The binder covers a patch of helices and an adjoining loop on a ferritin/DPS domain-containing protein from an Armatimonadota bacterium. It is a minibinder of 87 residues. All structures and binding outcomes here are computer predictions, not measurements.

Target: MEAEMAEVVDELNNLLVRERGEVEALKSLVDHLSQTDPDIVSGAEDALETARWACSGLYHRINQLDGIVTLDSSDLAERVDNEDDTKRKLEIICRHQRQDVKAIKSLLKRDDLDEATRDFLEELLNLHQSSENWCRSVLKEWEPDLQIQDAE

Starting binder: MSLVEELGLSEEEVKEIYAKMRNNLKKQLEKAKDEEEAEAIIDAIAELAKSRARILDKDFKTPQEALFEIYEAAHDAVAEAKKKLKQ

Each trial edits the incumbent, the best design so far, which is initially the starting binder. Edited residues always belong to the binder.

Problem: What is the expected effect of Q28→Y on binding?

Solution: It is expected to enhance binding, and is kept. On helix 2, Q28 packs against target loop residues I68 and L71 and hydrogen-bonds to the V69 backbone. Tyrosine preserves all this and also packs on V69; its broad ring probably suits these nonpolar side chains.

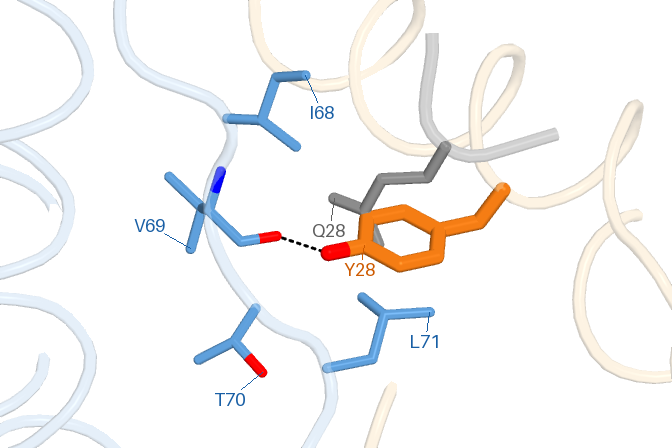
Q28→Y beside target I68, V69 and L71, with the old side chain gray, the new orange and target residues blue. Only one of the repeated predictions is pictured each time, with dashes for its possible hydrogen bonds; the description keeps to bonds found in a majority of the models.

Problem: Could Y28→T weaken the interaction with the target?

Solution: Yes, it likely weakens it greatly, so Y28 stays. The variant has no reliable docking position. Threonine may be too short to reach the loop as glutamine and tyrosine do.

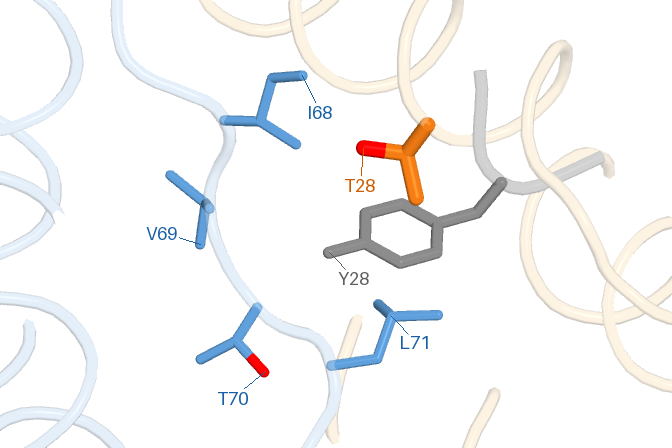
Y28→T with target I68, V69 and L71.

Problem: Determine whether Q64→F retains, exceeds or falls short of the incumbent's binding.

Solution: It is predicted to fall short, and is dropped. Neither residue at this helix 4 position holds a steady target contact. Binder L25 loses its packing on target L71, but nothing local explains the result.

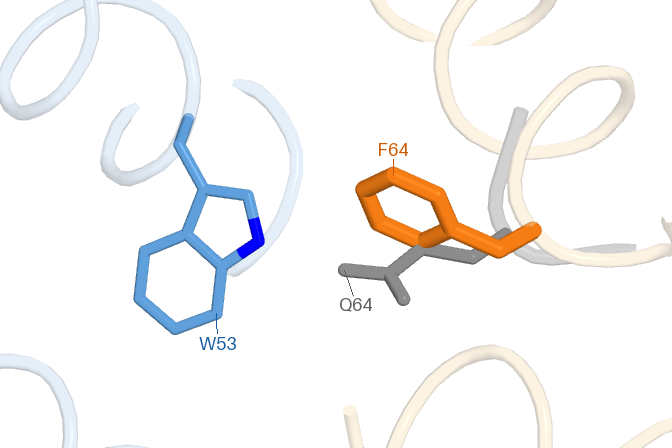
Q64→F with target W53.

Problem: What verdict would you give K20→F/K27→R?

Solution: Strongly unfavourable; predicted binding plunges, and both are discarded. On helix 2, K20 forms a salt bridge with target D66 and a hydrogen bond to the N63 backbone, while binder K27 rests on target I68. The variant cannot be placed with confidence. Phenylalanine can make neither of lysine's bonds, a plausible cause, though the arginine may contribute.

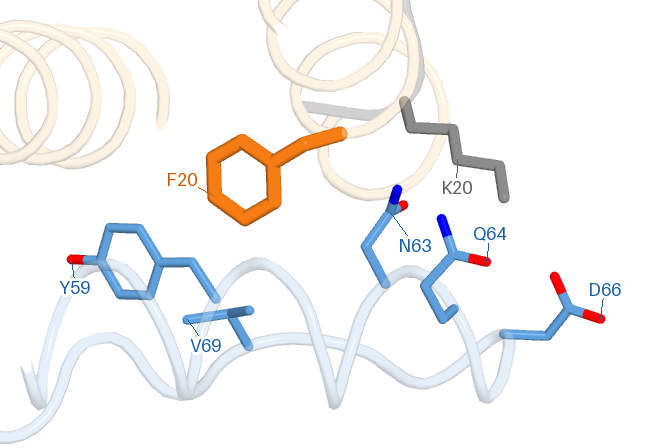
K20→F with target N63 and D66.

Problem: How should F68→Q/E72→L affect binding?

Solution: The pair is expected to enhance it, and is carried forward. On helix 4, F68 packs on target R52, W53 and S56; glutamine keeps W53 and makes a backbone hydrogen bond with S56. Leucine trades E72's salt bridge with target R52 for packing against it. Elsewhere, binder H75 gains target V23 and binder K86 pairs with target E78, while binder Y71 loses its hydrogen bond to target H60. Neither edit can be credited alone.

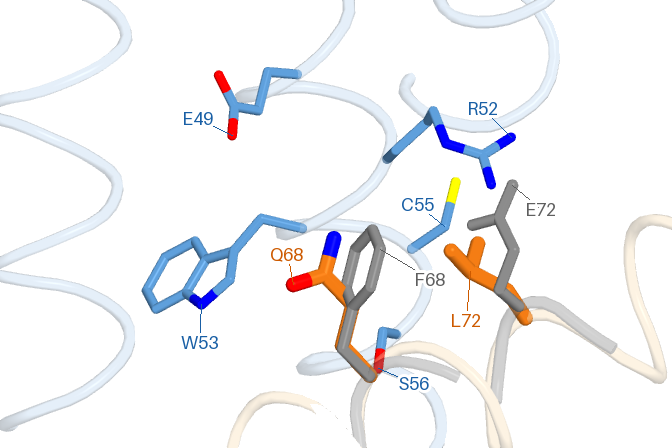
F68→Q/E72→L with target R52, W53 and S56.

Problem: Could Y28→H/H75→E weaken the interaction?

Solution: Unlikely; the pair should strengthen it, and joins the incumbent. H28 gives up packing on target V69 but keeps its backbone hydrogen bond and the I68 and L71 contacts. On helix 4, H75 lies against target R20 and V23; glutamate instead forms a salt bridge with R20 and packs on C55 and Y59. Charge pairing may help, but the edits are not tested separately.

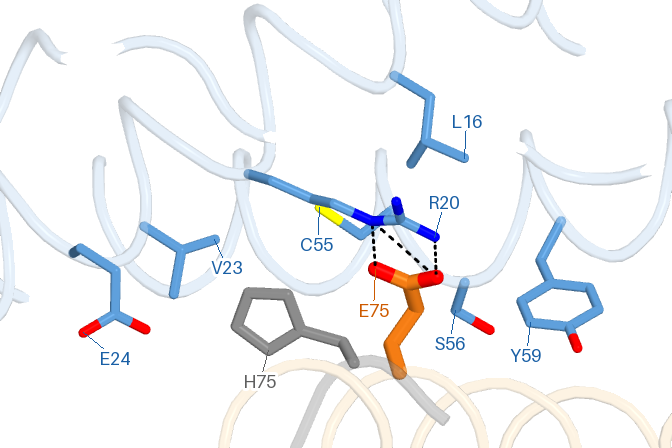
H75→E with target R20, V23, C55 and Y59.

Problem: Does Q68→Y retain, exceed or fall short of the incumbent's binding?

Solution: It is predicted to exceed it, and is adopted. In the incumbent, Q68 offers only the backbone hydrogen bond with target S56. Tyrosine keeps that and packs on W53 and S56, although binder L72 loses touch with S56. An aromatic ring plausibly suits the tryptophan's flat face.

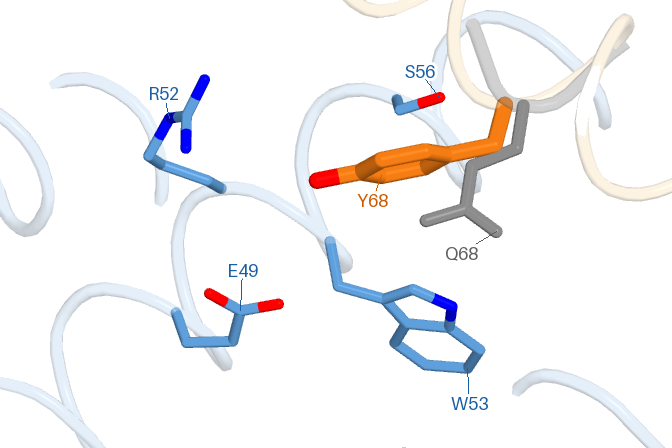
Q68→Y with target W53 and S56.

Problem: What is your verdict on E75→M?

Solution: Strongly unfavourable; modelled binding drops sharply, so E75 stays. Methionine replaces the salt bridge with packing on target L16 and R20, while still touching C55 and Y59. Binder Y71 loses its hydrogen bond to target N63, suggesting that the long side chain disturbs the neighbouring fit.

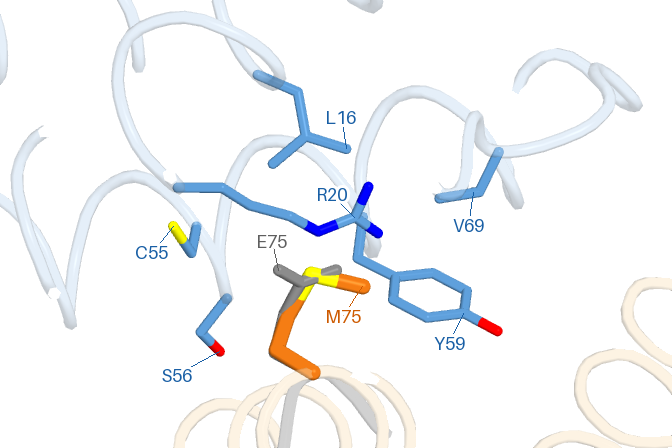
E75→M with target L16, R20, C55 and Y59.

Problem: What is the expected effect of L67→Y/A74→P?

Solution: It is expected to diminish binding severely, and is set aside. Within helix 4, L67 packs on target H60 and A74 on target Y59; the variant finds no dependable binding position. Proline may kink the helix, or tyrosine may crowd H60.

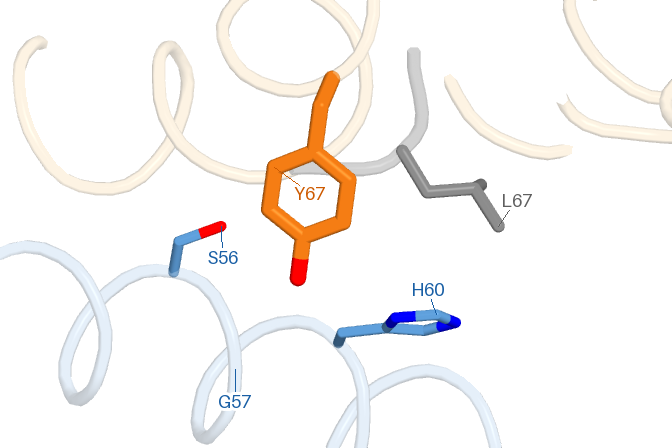
L67→Y, overlaid on the earlier design's pose, with target S56, G57 and H60.

Problem: Could Y71→M weaken the interaction?

Solution: Yes, it likely weakens it substantially, so tyrosine remains. From helix 4, Y71 spans target S56, Y59, H60 and N63 and hydrogen-bonds to N63. Methionine reaches only S56 and H60, and binder Y68 loses its bond with S56. Both ring and hydroxyl appear useful.

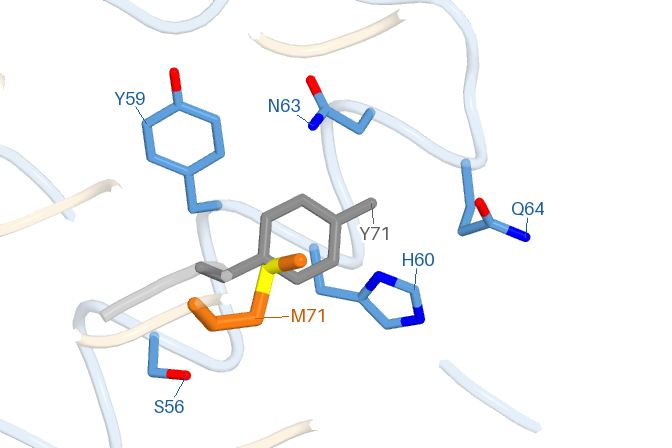
Y71→M with target S56, Y59, H60 and N63.

Problem: Determine how L67→Q/V78→A compares with the incumbent.

Solution: Its predicted binding falls far short, and it is rejected. Glutamine still touches target H60, but shortening V78, also on helix 4, removes its packing on target L71. Either that gap or the greater polarity at 67 could be responsible.

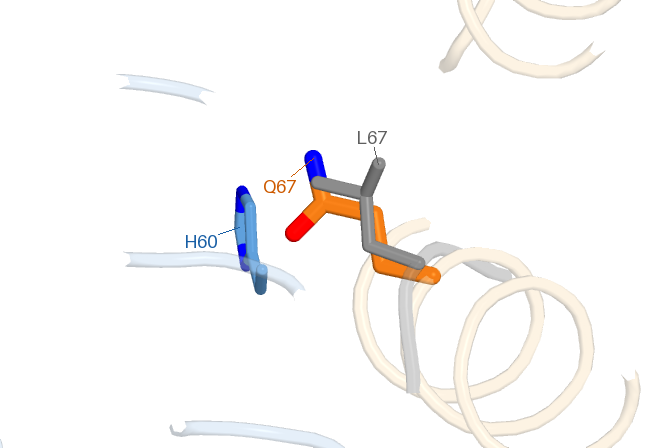
L67→Q with target H60.

Problem: What verdict would you give A74→I/E75→D?

Solution: Strongly unfavourable; computed binding goes far down, and neither is kept. Isoleucine still meets target Y59. Aspartate preserves the R20 salt bridge and hydrogen-bonds to Y59 but leaves C55, while binder V78 loses target L71. Added bulk at 74 may push the helix away, though aspartate could share the blame.

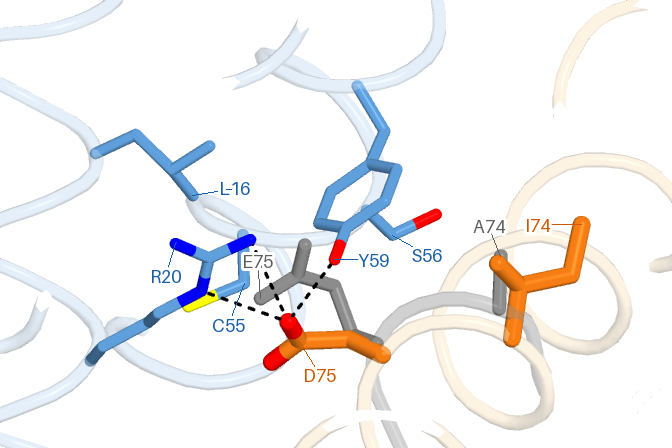
A74→I/E75→D with target R20, C55 and Y59.

Problem: What should A74→L/K82→V do to binding?

Solution: It is expected to diminish it, so the incumbent stands. Leucine stays on target Y59. Further along helix 4, valine exchanges K82's hydrogen bond to the target L71 backbone for packing on R20, L71 and S73. Binder K83 and K86 gain bonds to target E24 and S74, respectively, yet V78 again loses target L71. The cost cannot be assigned to one edit.

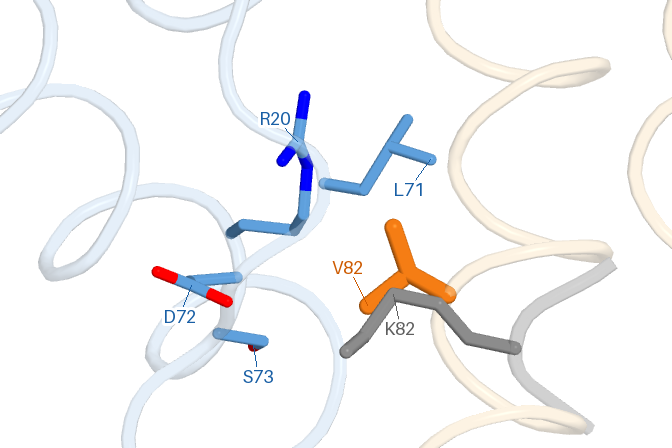
K82→V with target R20, L71 and S73.

Problem: Could E75→V weaken the interaction?

Solution: Unlikely; it should strengthen it, and is adopted. Valine gives up the target R20 salt bridge and Y59 contact, touching only C55, while binder L25 regains target L71. The charge is evidently dispensable. Given methionine's result, a compact nonpolar side chain may simply fit best.

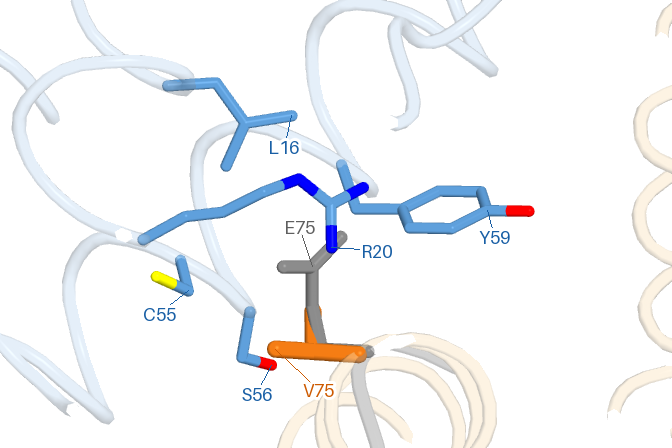
E75→V with target R20, C55 and Y59.

Problem: Does N24→E retain, exceed or fall short of the incumbent's binding?

Solution: It is predicted to fall far short, so N24 stays. This helix 2 asparagine packs on target I68 and V69 and hydrogen-bonds to the V69 backbone. With glutamate, no convincing arrangement emerges, perhaps because it is longer, charged and unable to donate a hydrogen bond.

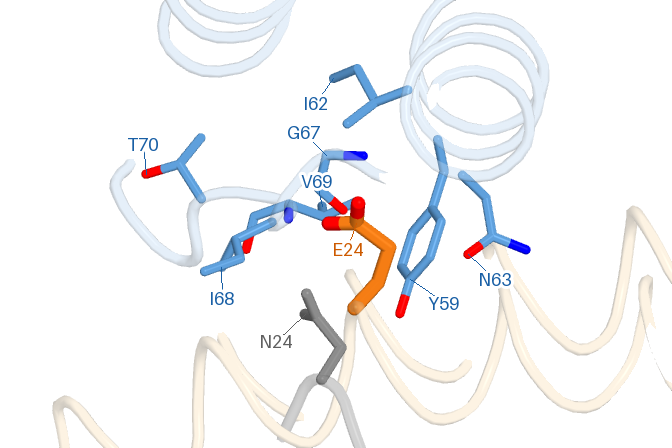
N24→E, overlaid on the earlier design's pose, with target G67, I68 and V69.

Problem: What is your verdict on A74→G?

Solution: Neutral; predicted binding is about flat, and alanine remains. Glycine only grazes target Y59, so alanine's methyl contact seems to contribute little.

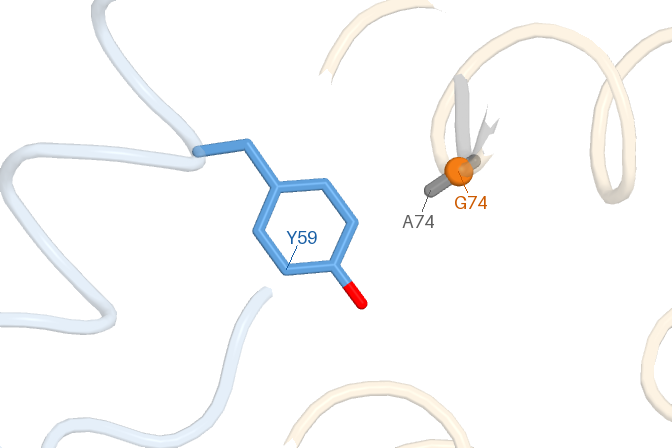
A74→G with target Y59.

Problem: What is the expected effect of L67→T?

Solution: It is expected to diminish binding greatly, and is discarded. Leucine's packing on target H60 disappears, and threonine merely brushes Y59 and N63. Together with the tyrosine and glutamine variants, this suggests a preference for a medium-sized aliphatic side chain.

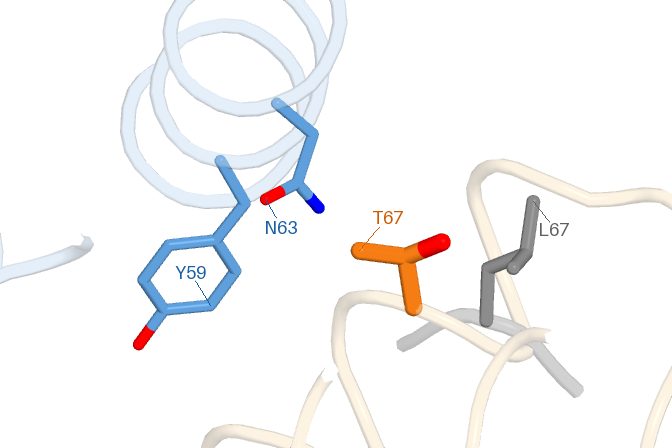
L67→T, with the old binder overlaid on the new pose, beside target Y59 and N63.

The best design carries Q28→H/F68→Y/E72→L/H75→V. Its interface is modelled with confidence, and it is predicted to bind far better than the starting binder.

Final binder: MSLVEELGLSEEEVKEIYAKMRNNLKKHLEKAKDEEEAEAIIDAIAELAKSRARILDKDFKTPQEALYEIYLAAVDAVAEAKKKLKQ

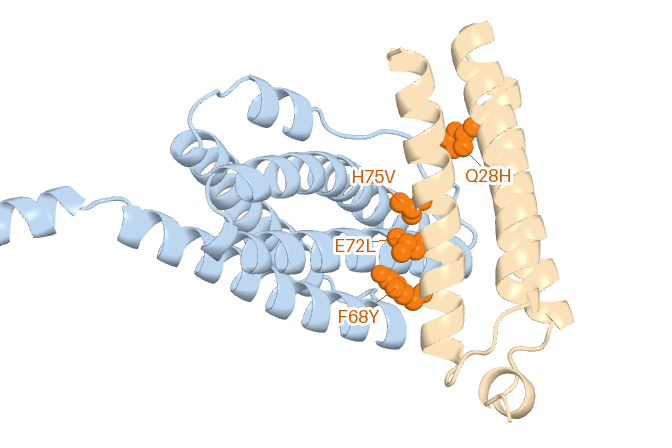
The final complex, with the target pale blue, the binder pale orange and side chains that differ from the start as orange spheres.

Along the target's I68–L71 loop, the predictions favor a short neutral amide at binder 24 and a ring at 28, both hydrogen-bonding to the V69 backbone. Binder L25, I41 and V78 supply nonpolar packing around target L71. Binder K20 pairs with target D66 and K82 bonds to the L71 backbone, though neither is edited alone.

Against the target's helices, the predictions favor leucine at binder 67 for H60, tyrosine at 68 for W53, tyrosine at 71 for the S56–N63 stretch, and compact valine at 75 for C55. Binder L72 and D76 meet target R52 through packing and charge, respectively, and alanine or glycine suffices at 74.

They disfavor glutamate at binder 24, threonine at 28 or 67, phenylalanine at 64, and methionine at 71 or 75. Proline or bulk at 74 is also suspect, although tested only alongside other edits.